Nanobody designs against a Vibrio tetratricopeptide repeat protein

The binder covered a largely helical surface of a Vibrio tetratricopeptide repeat protein, where aliphatic side chains and tyrosines lay among glutamates. Every structure here, and every gain, loss or tie, was a computed estimate rather than a measurement.

Target sequence, possibly a single domain: MDNVEFHLAKAVIHYLSEEYADAESIFEKLSSDGNLEGRYHLASMHILSLTSKSSVRKGIELYQSAAESGHVNSQVELGNIYYEDIYRRPNLKKAKHWFARSPHIMINI

Starting nanobody: QVQLVESGGGLVQAGGSLRLSCAASGSISGVKSMGWYRQAPGKQRELVAAISSSGIIKYADSVKGRFTLSRDNAKNTVYLQMNSLKPEDTAVYYCNVKKYRAYWGQGTQVTVSS

Predicted structure:
């Protein structure tokens, strides 16, 4: 397991154990180093409000950054957020934009 | 937009086994974890077992070696095989799916009698 894979696995174990501060610390380091999977996980923790540092705005910014760099699960999550009005008014134009760039999403909308 | 269908609970004698299943449907891309929590009367809900999208599994210490979590990706279903059941395992078991928010099943009662 390479160094990045090891740190990702460790952070995920913390996350599954609800040790959110520890998970967040590792994901923050990975994100700051440019790791898109770490950034995606960090964004998710912000959206779920899992720590005192959590912020929906920050989570969306992190998803946006990862999605613009081609991270597929981040593109899907942005699409879901804009479609479902979870944290803002729905924006179907933005939702369709991000869904269209993801290979995991049904396109017939 | 994630729908969860739980099954498999019931009444069983101590030492027995049960298998819980939870099928997820709807908008399931990007799921970060799937698993089971339980809540006994008068207690807080606690993690039983969860599996990450990459296949990493965490078990509560109280169930290690007795419970096995598995996932069928084709069916988007997780299973909890519960062996060597004890009266203290009696609880409502909730399926949990996390993505951009947490989704919870309706809960299924597991009762272990001595």
């Amino acid at each position: 397991m390479d160094n990045v894979e090891f740190h990702l696995a460790k952070a995920v174990i913390h996350y599954l154990s609800e040790e959110y501060a520890d998970a967040e610390s590792i994901f923050e380091k990975l994100s700051s180093d440019g790791n898109l999977e770490g950034r995606y996980h960090l964004a998710s923790m912000h959206i779920l409000s899992l720590t005192s540092k959590s912020s929906v705005r920050k989570g969306i910014e992190l998803y946006q950054s990862a999605a613009e760099s081609g991270h597929v699960n981040s593109q899907v999550e942005l699409g879901n957020i804009y479609y479902e009005d979870i944290y803002r008014r729905p924006n179907l134009k933005k939702a369709k934009h991000w869904f269209a760039r993801s290979p995991h999403i049904m396109i017939n909308i | 937009q994630v729908q969860l269908v739980e099954s498999g609970g019931g009444l069983v004698q101590a030492g027995g086994s049960l298998r819980l299943s939870c099928a997820a449907s709807g908008s399931i891309s990007g799921v970060k974890s799937m698993g089971w929590y339980r809540q006994a009367p008068g207690k807080q809900r606690e993690l039983v077992a969860a599996i990450s999208s990459s296949g990493i599994i965490k078990y509560a210490d109280s169930v290690k070696g007795r419970f096995t979590l598995s996932r069928d990706n084709a069916k988007n279903t997780v299973y909890l095989q519960m062996n060597s059941l004890k009266p203290e395992d009696t609880a409502v078991y909730y399926c949990n799916v996390k993505k951009y928010r947490a989704y919870w099943g309706q809960g299924t009662q597991v009762t272990v009698s001595s």

Residues are numbered sequentially along each chain, not by an antibody scheme. At the start, the binder's CDR2 lay on target Ala9, Val12, Ile13, Leu16 and Ser17, and CDR1 reached target Tyr40, His41 and Asn80. CDR3 stretched from target Tyr15 to Glu84 and Ile86, while framework Tyr37 hydrogen-bonded to target Glu18. All edits were to the binder, each made on the best design so far, called the parent.

Design 1. G30H/A50K/R101L scored below the parent. CDR1 Gly30 had made a backbone hydrogen bond to target Tyr40, CDR2 Ala50 had grazed target Leu16, and CDR3 Arg101 had rested on target Ile86. The variant could not be placed reliably. A lysine beside a nonpolar leucine may have been unfavorable, but any of the edits could have been responsible.

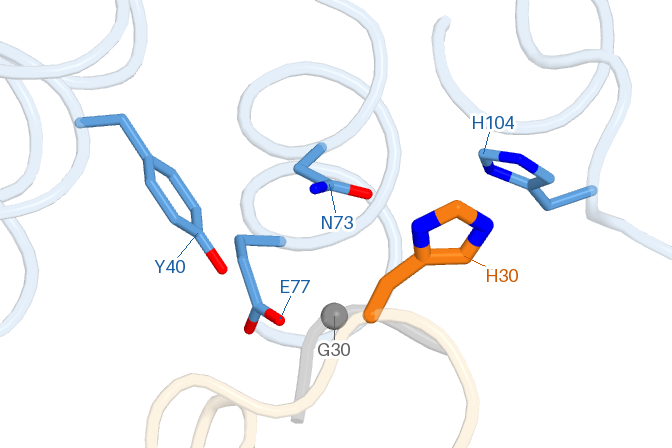
G30H laid onto the parent's pose near target Tyr40, Asn73 and Glu77, with the old side chain gray, the new one orange and target residues blue. In every panel, a dashed line is a polar contact in that particular model; the text goes by what most predictions agree on, which may be fewer bonds.

Design 2. With S29V/Y100K, predicted binding was reduced. CDR1 Ser29 had made only marginal contact, whereas CDR3 Tyr100 had packed against target Glu77, Asn80, Glu84 and Ile86 and hydrogen-bonded to Glu84. No dependable pose emerged. Lysine offered a complementary charge but no broad ring, which may have mattered more.

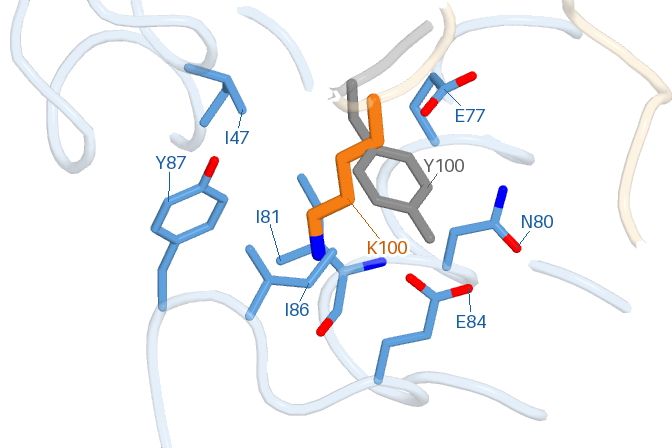
Y100K laid onto the parent's pose among target Glu77, Asn80, Glu84 and Ile86.

Design 3. Y100G ranked worse than the parent. Glycine removed both the ring that lay across target Glu77, Asn80, Glu84 and Ile86 and the hydroxyl able to bond to Glu84, and the binder's placement became uncertain. As a lone edit, it suggested that Tyr100 anchored CDR3.

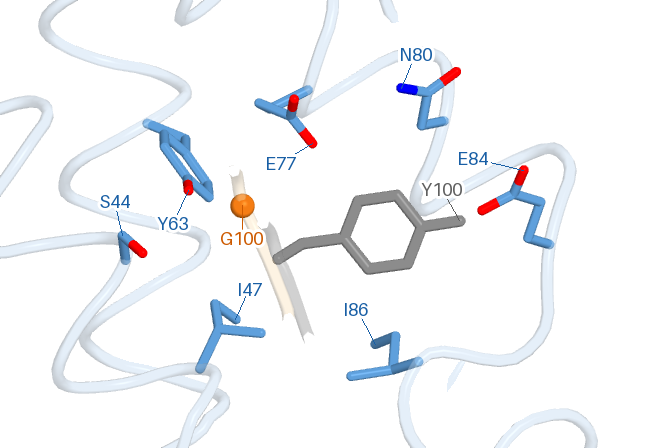
Y100G with target Glu77, Asn80, Glu84 and Ile86.

Design 4. G30A/A50I left predicted binding essentially unchanged. Ala30 traded the backbone bond to target Tyr40 for packing on target Glu77, and Ile50 reached target Leu16 more fully than alanine had. Binder Lys32 gained contact with target Ser44, while binder Tyr37 stopped packing on target Glu18. Gains and losses apparently cancelled, and the parent was retained.

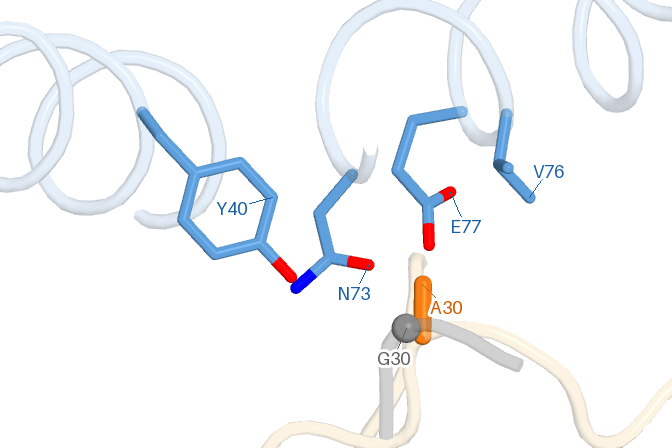
G30A near target Tyr40, Val76 and Glu77.

Design 5. K98F underperformed in silico. CDR3 Lys98 had lain against target Tyr15, and with phenylalanine there the complex had no well-defined arrangement. Although a ring might seem a natural partner for tyrosine, this site probably preferred a flexible side chain with a charged or hydrogen-bonding tip.

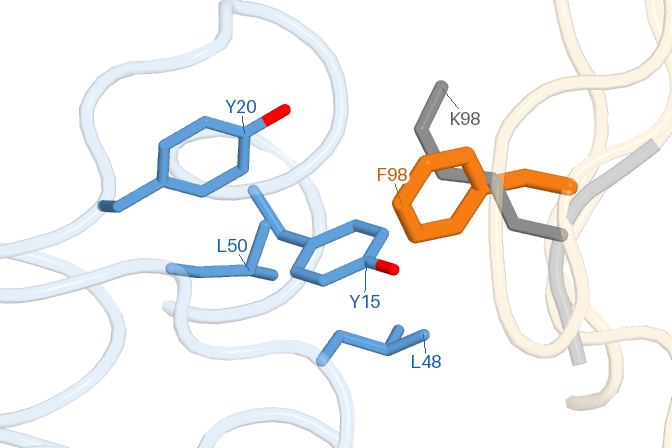
K98F beside target Tyr15, Tyr20 and Leu48.

Design 6. G30N/K58Y was expected to enhance affinity and became the parent. In place of glycine's backbone bond to target Tyr40, Asn30 packed on target Val76 and hydrogen-bonded to target Glu77. CDR2 Tyr58 kept lysine's contacts with target Leu16 and Ser17, presenting a flatter, uncharged surface. Binder Ser29 bonded to target Asn80, and binder Lys32 left target His41 for Ser44 and a salt bridge with Glu77. Either edit could have supplied the gain.

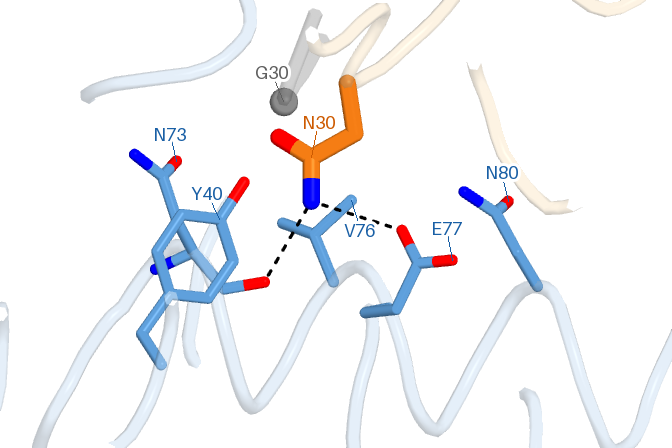
G30N near target Val76, Glu77 and Asn80.

Design 7. K32L/S33G/S52F scored far below the parent, with no trustworthy pose. Leucine could not keep Lys32's salt bridge to target Glu77. Ser33 had only skimmed target Tyr15 and Leu16, though glycine may have loosened CDR1. In CDR2, Ser52 already sat against target Leu16, perhaps leaving little room for phenylalanine.

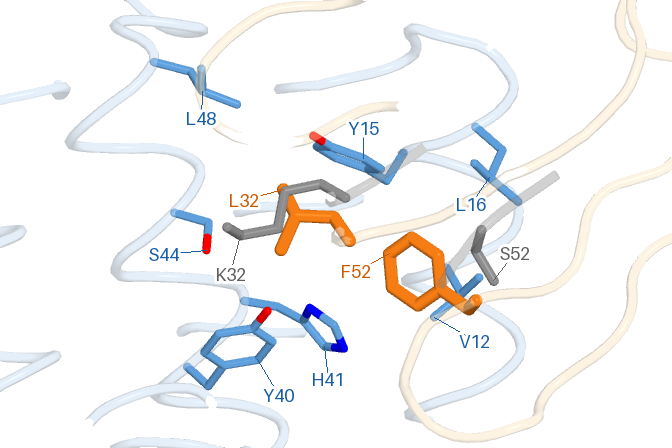
K32L and S52F with target Leu16, Tyr40 and Ser44.

Design 8. A50S/I57V/R101T ranked worse and yielded no convincing complex. Ala50 had packed on target Leu16, which a polar serine may have suited less well. CDR2 Ile57 and CDR3 Arg101 had only brushed target Leu16 and Leu48, respectively, so the contacts explained little of the decline.

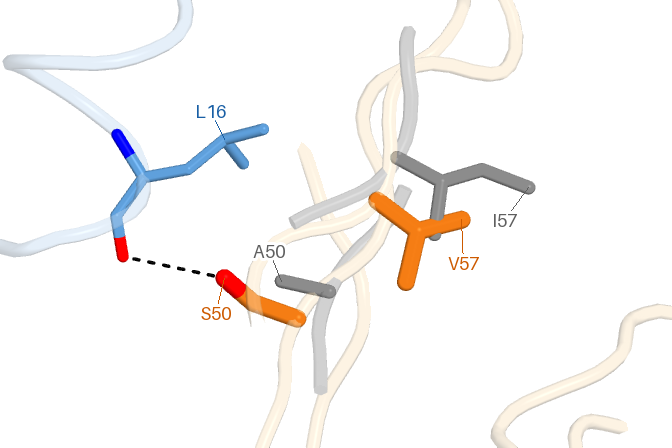
A50S and I57V beside target Leu16.

Design 9. S52D/R101V was expected to reduce affinity. Aspartate put a charge where Ser52 had met the nonpolar target Leu16, plausibly at a cost in lost hydration. Valine replaced an arginine with little contact but removed a positive charge facing an acidic target. The resulting pose was too uncertain to separate these effects.

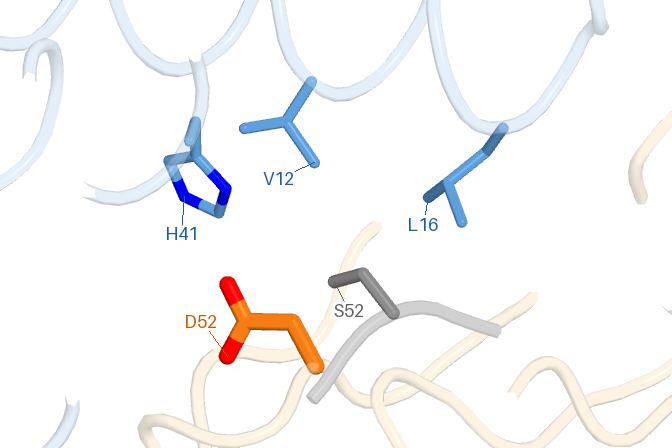
S52D near target Val12, Leu16 and His41.

Design 10. For N30Q/S33M/A102W, predicted binding was greatly reduced. Glutamine lengthened the side chain that had fitted against target Val76 and bonded to Glu77. Ser33 and CDR3 Ala102, lightly touching target Tyr15 and Leu48 respectively, both became much larger. Crowding was a possible cause, though no reliable structure was available to show it.

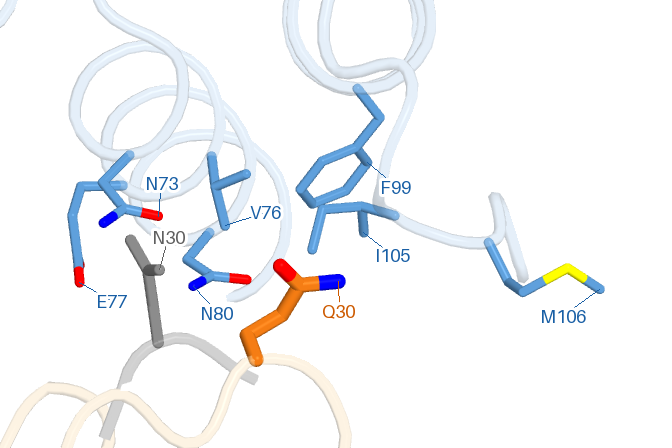
N30Q with target Asn73, Val76, Glu77 and Asn80.

Design 11. I56W/K98E ranked far worse, and its docking was unresolved. CDR2 Ile56 had fitted against target Ala9, Val12 and Leu16, a patch perhaps too tight for tryptophan. Glutamate reversed the charge of Lys98, which had lain loosely near target Tyr15, Tyr20 and Leu48. Like design 5, this was consistent with a preference for a basic residue there.

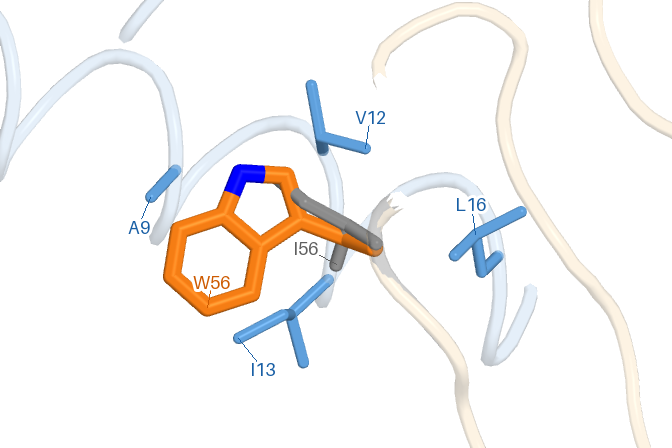
I56W laid onto the parent's pose against target Ala9, Val12, Ile13 and Leu16.

Design 12. K32I/M34A outperformed the parent in silico, and both edits were kept. Ile32 packed on target Tyr15 and Ser44, giving up lysine's Tyr40 contact and Glu77 salt bridge. Neither residue at CDR1 position 34 held steady contact with the target. Binder Gln1 reached target Glu84, and the Tyr100 backbone bonded to target Glu77. Binder Ser29 and Asn30 lost their hydrogen bonds, and Lys99 its salt bridge to target Glu84. Nonpolar packing may have outweighed these losses, although an indirect effect of Ala34 was also possible.

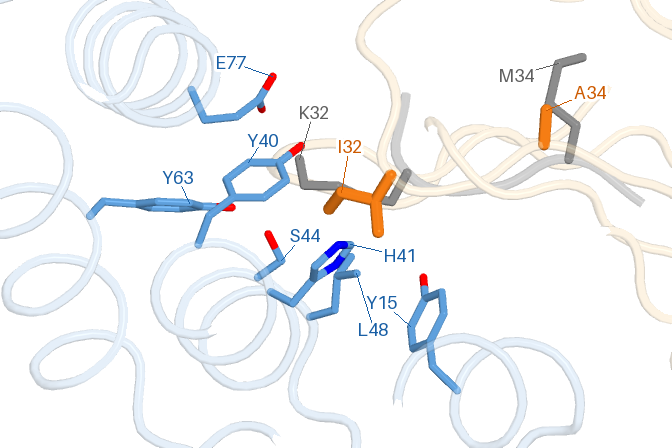
K32I and M34A with target Tyr15, Tyr40, Ser44 and Glu77.

Design 13. I56V/Y100K underperformed by a wide margin in silico and had no credible pose. Valine shortened the side chain covering target Ala9, Val12, Ile13 and Leu16. Lysine again displaced Tyr100, whose packing now included target Ile81. In light of design 3, losing the ring was the likelier cause.

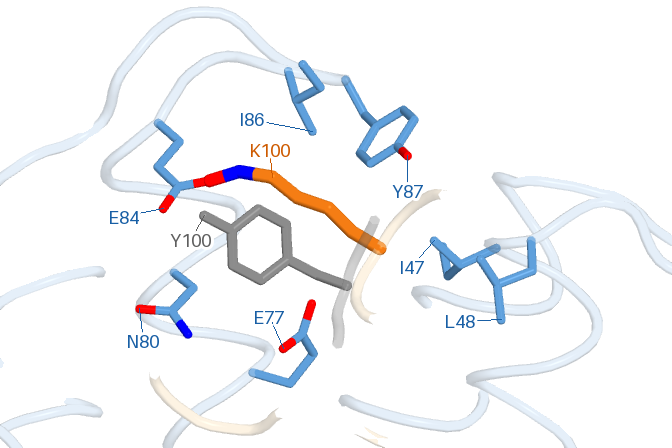
Y100K near target Glu77, Asn80, Glu84 and Ile86.

Design 14. N30D/I32L/K99E scored far below the parent. Asn30 had been near target Glu77 and CDR3 Lys99 had packed on it, so two new carboxylates probably met repulsion. Leucine also changed the branching of the side chain against target Tyr15 and Ser44. With the binder's position unsettled, its share of the loss was unknown.

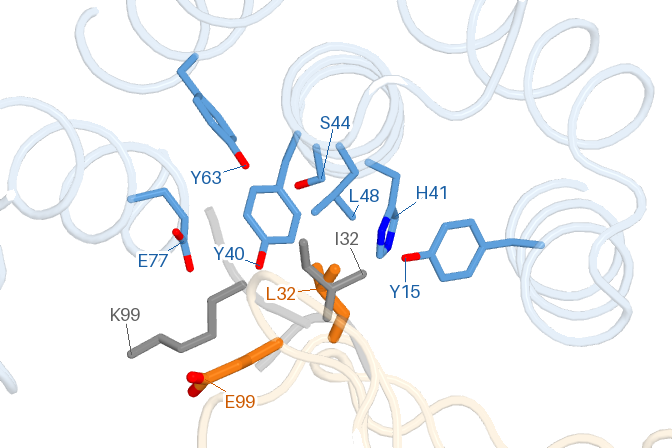
I32L and K99E with target Tyr15, Ser44 and Glu77.

Design 15. S33L/K99F/Y100I was expected to reduce affinity sharply. Leucine could not reproduce Ser33's hydrogen bond to target Tyr15, phenylalanine removed the positive charge beside target Glu77, and isoleucine lacked Tyr100's ring and its hydroxyl for target Glu84. No clear binding mode remained, suggesting that hydrophobic bulk was a poor substitute for these polar groups.

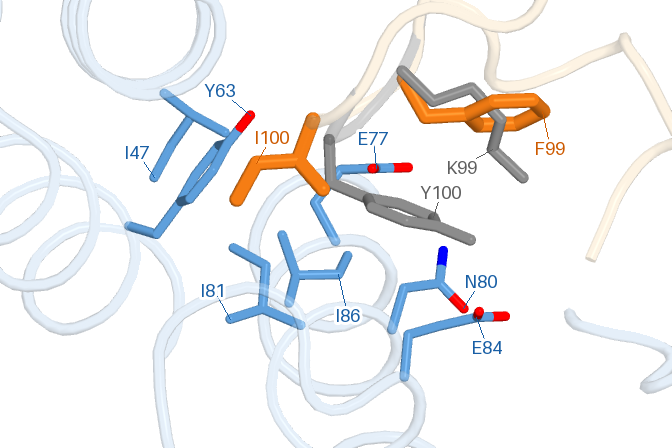
Y100I and K99F laid onto the parent's pose near target Glu77, Ile81 and Glu84.

Design 16. N30F/S33N ranked worse. Phe30 packed on target His104, away from asparagine's light contacts with target Tyr40, Asn73 and Glu77. Asn33 only grazed target Tyr15, losing serine's hydrogen bond. Binder Ile32 came off target Tyr15 and Ser44, and binder Gln1 off Glu84. The new aromatic contact apparently did not compensate for a less well seated CDR1.

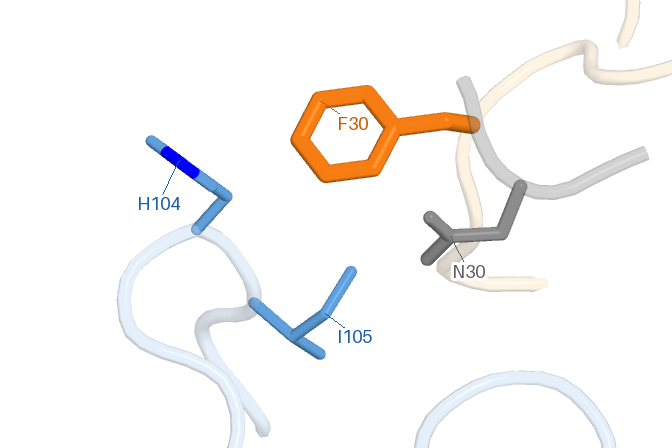
N30F near target His104 and Ile105, with the parent laid onto the new pose.

Design 17. With A102E, predicted binding was improved, and the edit was carried forward. Alanine had just reached target Leu48, and glutamate merely skirted Leu48 and Tyr20. Binder Ala50 gained packing on target Leu16, while Gln1's contact and Tyr100's hydrogen bond with target Glu84 were lost. The contacts did not explain the gain.

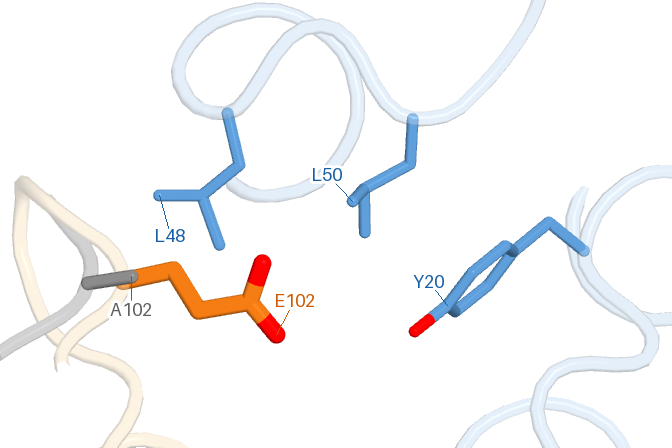
A102E near target Tyr20, Leu48 and Leu50.

Design 18. I28L/K98R/R101K scored above the parent and replaced it. Lys98 had packed on target Tyr15 and Leu48; arginine kept the Leu48 contact and hydrogen-bonded to target Tyr15 and Tyr20, as its branched guanidinium group allows. Lys101 formed a salt bridge with target Glu84 and packed on Ile86, where arginine had made little contact. CDR1 position 28 remained off the interface. Binder Ile32 gained target Tyr40 and His41, and Lys99 packed on Glu77, while binder Tyr37 and Ala50 lost packing on target Glu18 and Leu16. The CDR3 edits were the likely contributors, though neither was tested alone.

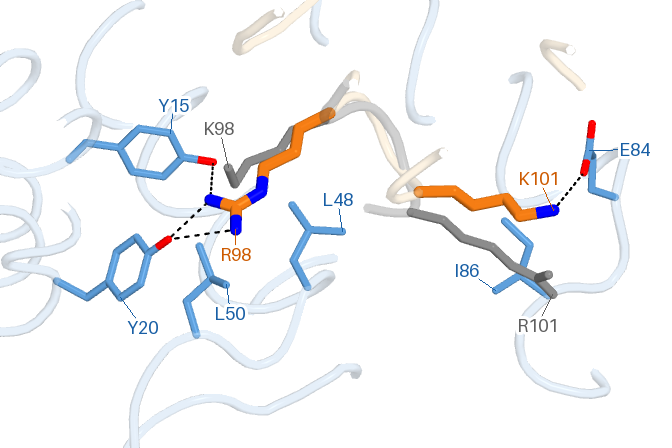
K98R and R101K with target Tyr15, Tyr20, Leu48, Glu84 and Ile86.

Design 19. Y100N underperformed in silico. Tyrosine had packed across target Glu77, Asn80, Ile81, Glu84 and Ile86, bonding to Glu77 and Glu84, whereas asparagine made only glancing contacts. The binder shifted. Its Tyr37 switched its hydrogen bond from target Glu18 to the Leu16 backbone, its Arg45 paired with Glu18, and its Ile32 left target Tyr40 and His41. A small polar side chain seemed unable to hold CDR3 in place.

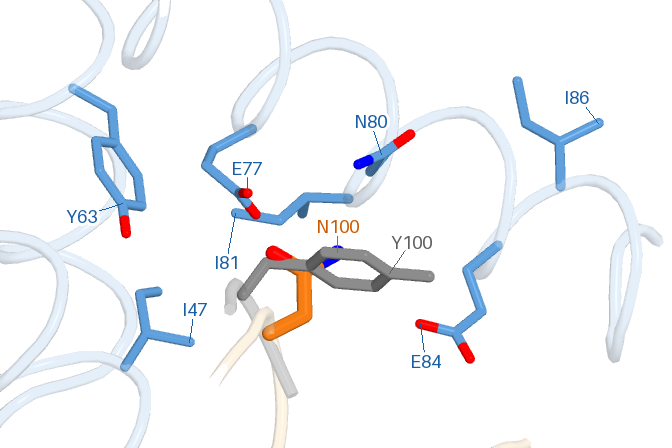
Y100N among target Glu77, Asn80, Ile81, Glu84 and Ile86.

Design 18 was the best overall, carrying I28L/G30N/K32I/M34A/K58Y/K98R/R101K/A102E. It ranked far better than the start, with a moderately confident predicted interface.

Final nanobody: QVQLVESGGGLVQAGGSLRLSCAASGSLSNVISAGWYRQAPGKQRELVAAISSSGIIYYADSVKGRFTLSRDNAKNTVYLQMNSLKPEDTAVYYCNVRKYKEYWGQGTQVTVSS

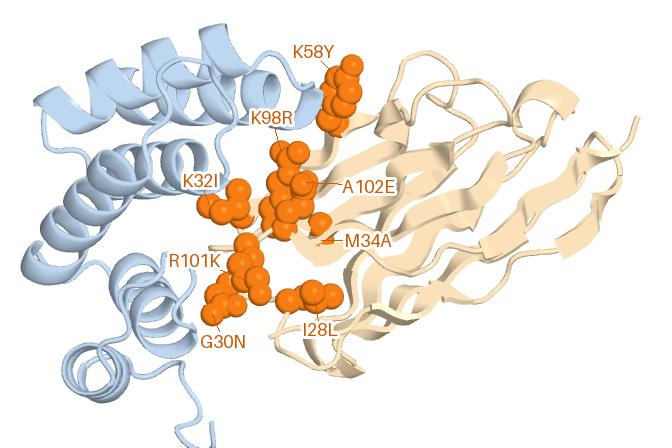
The final complex, with the target pale blue, the binder pale orange and side chains that differ from the start as orange spheres.

The predictions favored, most clearly, a tyrosine at binder position 100, covering target Glu77, Asn80, Ile81, Glu84 and Ile86. Around it they favored basic residues: Arg98 bonding to target Tyr15 and Tyr20, Lys99 against target Glu77, and Lys101 paired with target Glu84. Glu102 helped for reasons that remained unclear.

Elsewhere, the preferred binder placed Ile32 against target Tyr15, Tyr40, His41 and Ser44, and kept small residues at positions 30 and 33. It covered the nonpolar patch around target Leu16 with a small Ser52, an aliphatic Ile56 and an aromatic Tyr58, while framework Tyr37 and Leu47 met target Glu18.

The predictions disfavored replacing Tyr100 or putting phenylalanine at position 98, both shown by single edits. More tentatively, because these edits came in combinations, they disfavored acids at binder positions 30, 98 and 99, charges or large rings against the target's Leu16 patch, leucine at position 32, and bulky residues at 30 and 33.